Scientist: The target is prefoldin subunit 2 from Tylenchina: MANASADQQKIVEGFQKLREQQQQTVSEITRLEAELRENQTVLKNIETLDGNRRCFRQLGDTLVEHKVHELIVILGEVITKFKDRLKELNDQVVERGKEINSYKEKNNIRLLSQKDVLEIQKKQALEKISQIGKQEK

The starting nanobody, numbered sequentially along its chain, is: QVQLVESGGGLVQAGDSLRLSCAASGRDLDIYFMGWFRQAPGKERERVASINSLVGEIDYADSVKGRFTISRDNAKRTLYLQMNTLKPEDTAVYYCAARGSSPELYWGQGTQVTVSS

Computed backbone of the complex, before any changes:
């Protein structure tokens, strides 16, 4: 027997799930924004260099040699992919935000309805007492 | 805690221009993503334009590209939407939204834009 009603616990769990999903999406956005800024900074720094100059890009534990003009193209493509992914995730944040707000409104209405239901149940209990000499279905 | 207040809506004729403003107030938060959304009667709220000041990215819905311009004045903490060449299908309640690093998405109360033919 829970300290709260089973319905109230399910409501809290559903809200927490939505909030967790939103937090996960926002955390991914933050990570991608940091990576995008790093790539934008590198691109800004190399744009003024001689296009035939040698440079190295780190991929994990590996250094890959490029010419500056090649790296500019590569970074441009990477930046575009990060921007596209960020657009998708920000749209998800907005859509889930709508869902969270709807969940809050539904729960406020349900809490008021539960209070009203308890009042109705109280009235029905009093009616049943007044009908003690009668058969109830 | 951030409060957003939109202004600048009104009744105009097709082809006219309007400029919407959204003033942000409250405690200092790292608000860097702001946008304009609109909702016509009986329709879902849709994104119109957004700006991500952290990475310098601006995005527009296809339906408003070339006609609307989003901009932000960081000193005044105000977001703008310049709406040119308005059409009756632009009629809607326009909402300002903002977000920072936290998952909280803040919304304004909206401003009505009505474009008569």
């Amino acid at each position: 027997m829970a300290n709260a009603s089973a319905d109230q616990q399910k409501i809290v769990e559903g809200f927490q799930k939505l909030r967790e999903q939103q937090q996960q999406t926002v955390s991914e956005i933050t990570r991608l924004e940091a990576e995008l800024r790093e790539n934008q900074t590198v691109l800004k720094n190399i744009e003024t260099l001689d296009g035939n100059r040698r440079c190295f890009r780190q991929l994990g534990d590996t250094l890959v040699e490029h010419k500056v003009h090649e790296l500019i193209v590569i970074l441009g493509e990477v930046i575009t992919k990060f921007k596209d992914r960020l657009k998708e995730l920000n749209d998800q944040v907005v859509e889930r935000g709508k869902e969270i707000n709807s969940y809050k409104e539904k729960n406020n209405i349900r809490l008021l309805s539960q209070k009203d239901v308890l009042e109705i149940q109280k009235k029905q209990a009093l009616e049943k007492i007044s009908q003690i000499g009668k058969q109830e279905k | 805690q951030v409060q957003l207040v939109e202004s600048g809506g009104g009744l105009v004729q097709a082809g006219d221009s309007l400029r919407l403003s959204c003033a942000a107030s409250g405690r200092d938060l790292d608000i860097y993503f702001m946008g304009w959304f609109r909702q016509a009667p009986g329709k879902e709220r849709e994104r119109v334009a957004s700006i991500n000041s952290l990475v310098g990215e601006i995005d527009y819905a296809d339906s408003v590209k070339g006609r609307f311009t989003i901009s932000r004045d960081n000193a005044k903490r105000t977001l703008y939407l310049q709406m040119n060449t308005l059409k009756p299908e632009d009629t809607a309640v326009y909402y300002c939204a903002a977000r920072g690093s936290s998952p909280e998405l803040y919304w304004g109360q909206g401003t009505q834009v009505t474009v008569s033919s």

Colleague: All structures and binding effects here are computed, not measured.

Scientist: In the binder, L54 of CDR2 rests against the target's E33 and R37, and P103 of CDR3 against Q22, Q23 and V26. Does L54D/P103D disrupt association?

Colleague: Yes, predicted association is severely disrupted, with no reliable pose. Both mutations put charge where nonpolar side chains sat, and D54 may repel the target's E33, but their effects can't be separated.

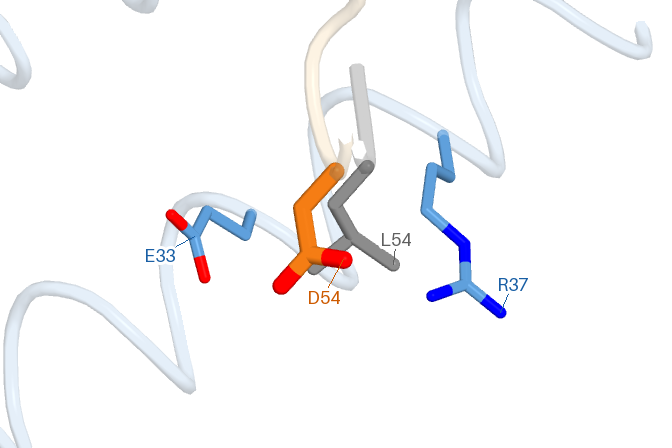
L54D laid onto the baseline's pose near the target's E33 and R37, with the old side chain gray, the new one orange and target residues blue. Dashes in these pictures mark polar contacts in a single prediction; the description keeps to bonds found in a majority of the models.

Scientist: The binder's V55 lies against the target's E33, L36 and R37 and has a backbone hydrogen bond to Q40, while R99 in CDR3 hydrogen-bonds to N90. How would V55W/R99T fare?

Colleague: It is predicted to do far worse, with no trustworthy placement. Tryptophan may be too bulky there, and threonine may be too short to reach the target's N90.

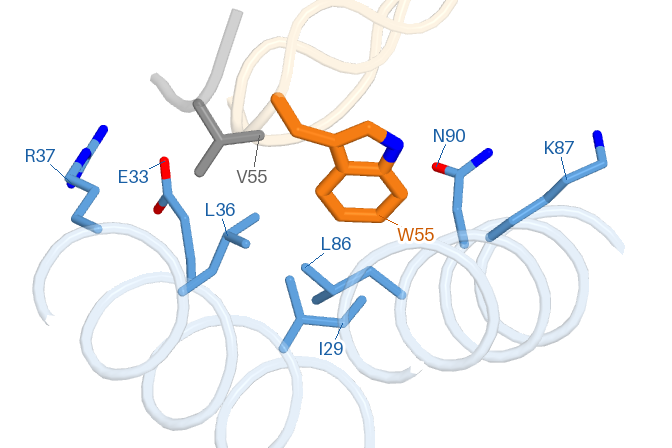
V55W with the target's I29, E33, L36, R37, L86, K87 and N90.

Scientist: N52 in CDR2 donates a hydrogen bond to the target's E33. Can N52S/P103G, which also replaces the proline lying on Q22, Q23 and V26, out-bind the baseline?

Colleague: No, it falls far short in the prediction, and its pose is uncertain. Serine may not reach the target's E33, while glycine gives up packing surface and loosens the loop.

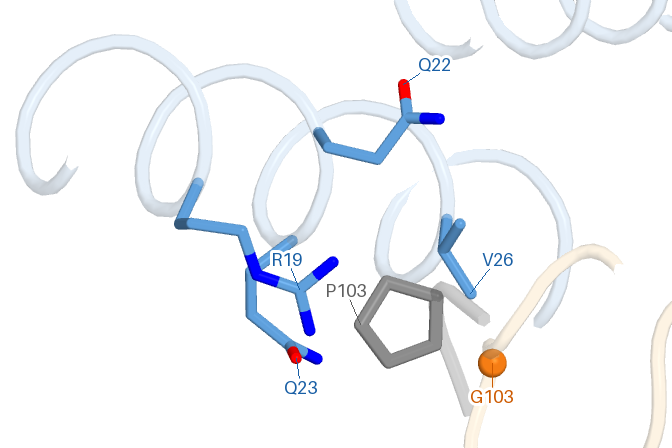
P103G laid onto the baseline's pose near the target's R19, Q22, Q23 and V26.

Scientist: Suppose we swap in F33R/L54Y. The binder's F33, in CDR1, leans on the target's N90, and L54 on E33 and R37. Is that an upgrade?

Colleague: No, a large predicted downgrade, without a credible pose. Arginine may be a poor substitute for a flat ring, or tyrosine may crowd the target's helix.

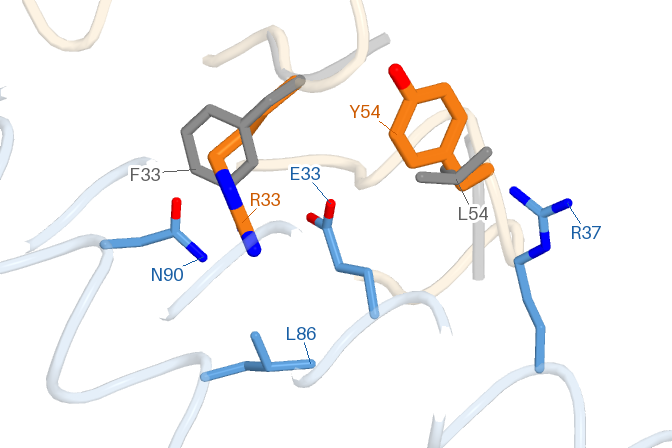
L54Y and F33R laid onto the baseline's pose near the target's E33, R37, L86 and N90.

Scientist: D30 in CDR1 has no lasting target contact, and L105 in CDR3 sits on the target's V94. Which binds more tightly, D30G/L105V or the baseline?

Colleague: The mutant, by prediction, so it becomes the baseline. G30 stays clear, while V105 meets the target's V93 and G97. The binder's P103 gains a backbone hydrogen bond to the target's Q22, though its R45 nears the like-charged K98. The smaller valine may let CDR3 settle closer, but the glycine could contribute too.

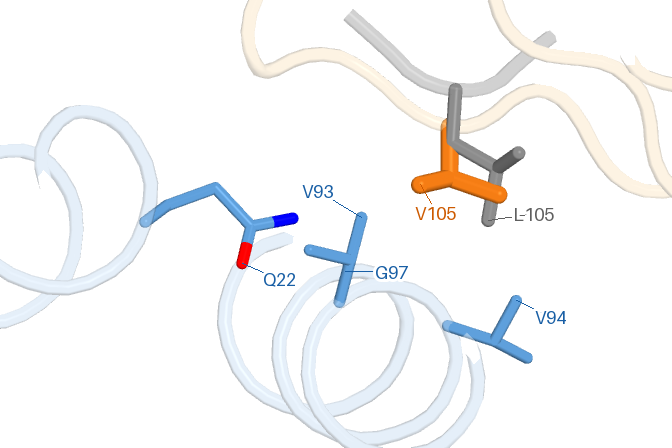
L105V with the target's Q22, V93, V94 and G97.

Scientist: Y32 in CDR1 both hydrogen-bonds to the target's E33 and rests on it, and E104 in CDR3 only grazes the target's K104. Does Y32F/E104L disrupt association?

Colleague: Yes, heavily in the model, leaving no dependable pose. Phenylalanine lacks the hydroxyl that can bond to the target's E33, a plausible cause, although losing the binder's negative charge at 104 may also matter.

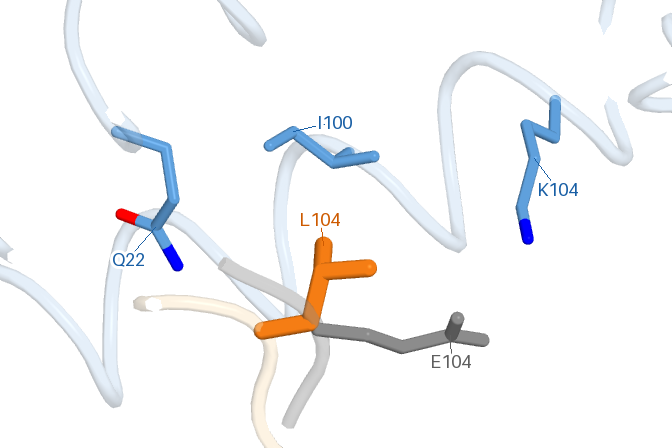
E104L laid onto the baseline's pose near the target's Q22, I100 and K104.

Scientist: The binder's Y32 and L54 both touch the target's E33 in this baseline. How would it fare carrying Y32N/L54F?

Colleague: The prediction is worse. N32 loses steady contact, although F54 covers the target's E33 and R37, and the binder's E104 gains a salt bridge to R19. Those gains apparently don't make up for the tyrosine, though neither mutation is tested alone.

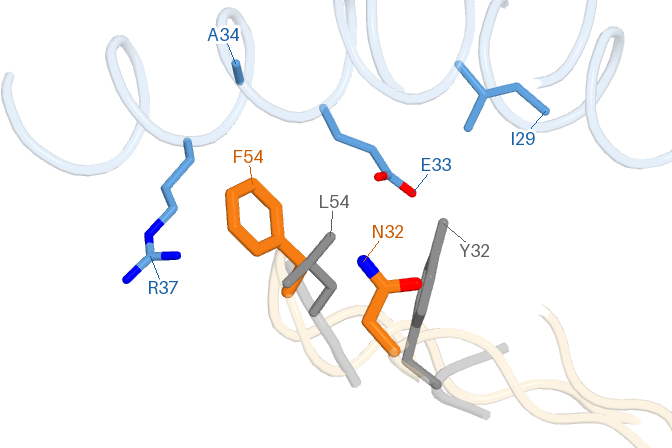
L54F and Y32N with the target's I29, E33, A34 and R37.

Scientist: L29 in CDR1 makes no persistent contact with the target. Can L29D out-bind the baseline?

Colleague: Yes, it is predicted to, and it is carried forward. D29 makes no steady contact either, while the binder's R99 now lies against the target's V93. The contacts don't really explain the gain, which might come from a change in loop shape.

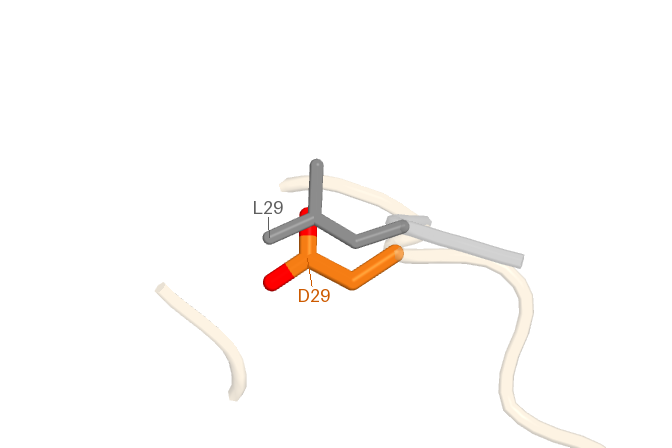
L29D, with no target residue near enough to be drawn.

Scientist: Suppose we try F33E/N52L, replacing the binder's ring on the target's N90 and its hydrogen bond from position 52 to the target's E33. An upgrade?

Colleague: No, a steep computed downgrade, with no convincing pose. Leucine's side chain can't hydrogen-bond, and glutamate trades aromatic packing for a charge, so either could be responsible.

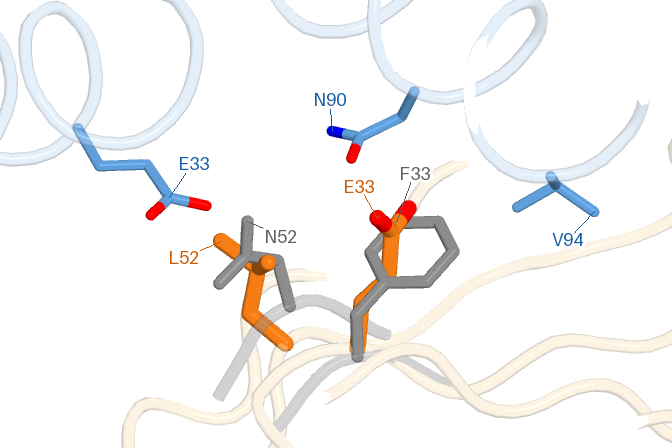
F33E and N52L laid onto the baseline's pose near the target's E33, N90 and V94.

Scientist: The binder's V55 still touches the target's E33, L36 and R37, with its backbone bonded to Q40. Which binds more tightly, V55L or the baseline?

Colleague: The baseline, by a wide predicted margin, and the mutant has no reliable placement. This mutation stands alone, so being hydrophobic isn't enough. The site probably needs valine's compact shape, which would fit the tryptophan result too.

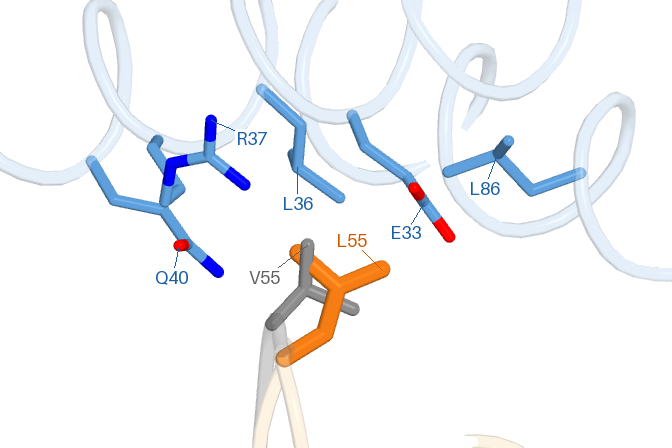
V55L with the target's E33, L36, R37, Q40 and L86.

Scientist: Neither D29 nor M34 in CDR1 steadily touches the target. Does D29S/M34L disrupt association?

Colleague: Yes, predicted association weakens. The new residues make no regular contact either, so contacts offer no explanation. The mutant may undo the aspartate's benefit or alter how the loop is supported.

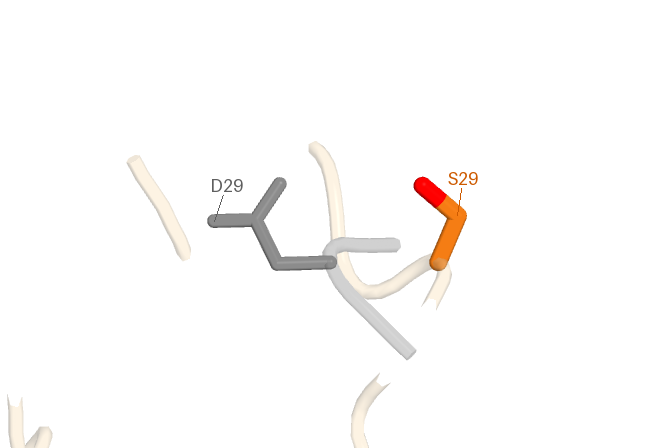
D29S, with no target residue close enough to show.

Scientist: In CDR3, S102 just brushes the target's V26, and P103 lies on Q22 and Q23 with a backbone hydrogen bond to Q22. How would S102T/P103I fare?

Colleague: It is predicted to do better, and becomes the baseline. T102 still only brushes the target's V26, but I103 spans R19, Q22, Q23 and V26 and keeps the backbone bond. The binder's W107 gains a hydrogen bond to the backbone of the target's V94, while its R99 loses contact with I29 and its bond to N90. Isoleucine's broader nonpolar surface is a likely reason, though threonine's share is unknown.

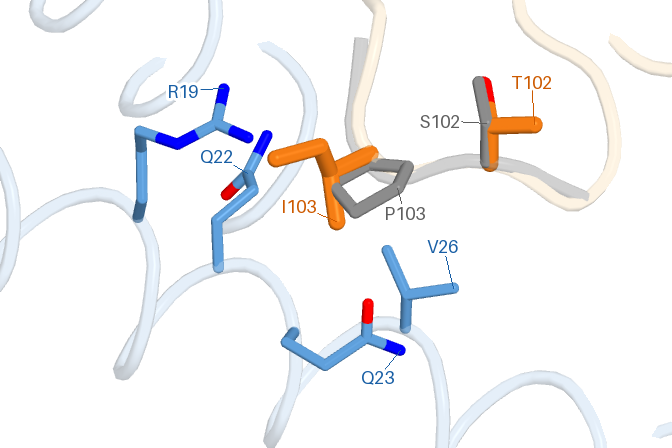
P103I and S102T with the target's R19, Q22, Q23 and V26.

Scientist: The binder's F33 remains against the target's N90. Can F33V out-bind the baseline?

Colleague: No, it falls short in the model. V33 loses steady contact. The binder's R99 regains its bond to the target's N90, but its R45 loses a salt bridge to E95, and its V105 loses packing on V94 and a backbone bond to N101. The ring seems to help seat the wider interface.

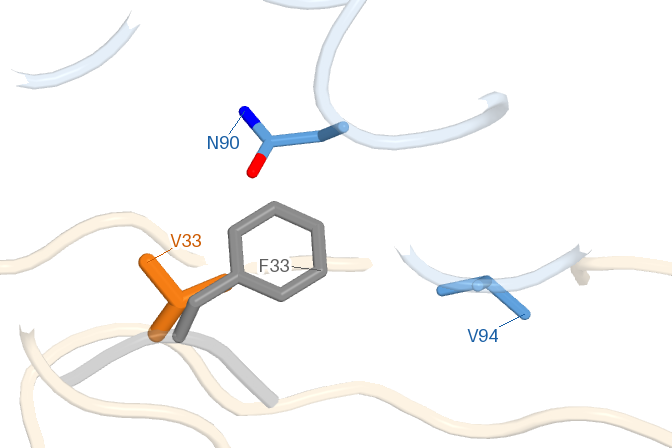
F33V with the target's N90 and V94.

Scientist: The binder's T102 skims the target's V26, and V105 lies on V94 and G97 with a backbone bond to N101. Would T102Y/V105L be an upgrade?

Colleague: No, a major predicted downgrade, and the binder adopts a different pose. Y102 has no stable contact, and L105 lands on the target's T48. Leucine at 105 suited the original pose in the starting design, so the bulky tyrosine is the likelier culprit, though the surrounding sequence has changed.

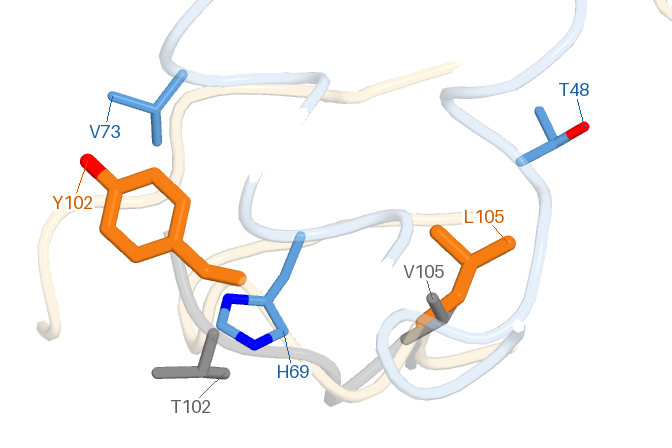
V105L and T102Y, with the old binder laid onto the new pose, near the target's T48, H69 and V73.

Scientist: The binder's N52 bonds to the target's E33, and its R99 now rests on V93. Which binds more tightly, N52Y/R99V or the baseline?

Colleague: The baseline is predicted to, by far, and the mutant's pose is unresolved. Tyrosine may not fit asparagine's space, and valine lacks arginine's reach.

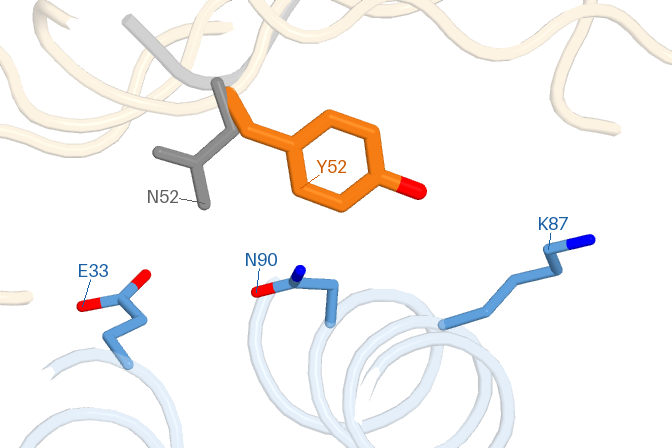
N52Y laid onto the baseline's pose near the target's E33, K87 and N90.

Scientist: Which design comes out best overall?

Colleague: The one carrying L29D/D30G/S102T/P103I/L105V. It has a confidently modelled interface and is predicted to bind far better than the start: QVQLVESGGGLVQAGDSLRLSCAASGRDDGIYFMGWFRQAPGKERERVASINSLVGEIDYADSVKGRFTISRDNAKRTLYLQMNTLKPEDTAVYYCAARGSTIEVYWGQGTQVTVSS

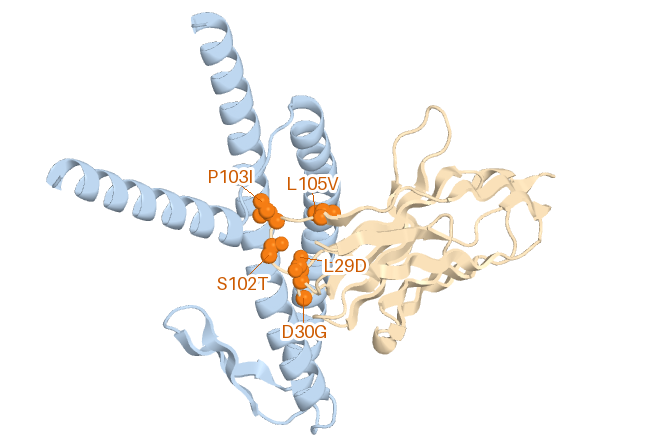
The final complex, with the target pale blue, the binder pale orange and side chains that differ from the start as orange spheres.

Scientist: So what does this target want from a binder?

Colleague: The predictions favor hydrogen-bond donors around the target's E33, supplied by the binder's Y32 and N52, with L54 and a compact V55 packed alongside. They favor the ring of F33 on the target's N90. In CDR3, they favor isoleucine at 103 along the target's R19 to V26 and valine at 105 against V94 and G97, though each arrived with a second mutation. Aspartate at binder position 29 helps without steady contact.

The framework contributes too, although no mutant tests it. The binder's F37 and W107 cover the target's V94, and its R45 and R47 form salt bridges with E95 and D91. In CDR2, the likewise untested E57 pairs with the target's K83.

The clearest things to avoid in the binder are enlarging V55 and shrinking F33. Paired mutations also caution against replacing Y32, N52 or R99, putting aspartate or glycine at 103, or adding a bulky ring at 102.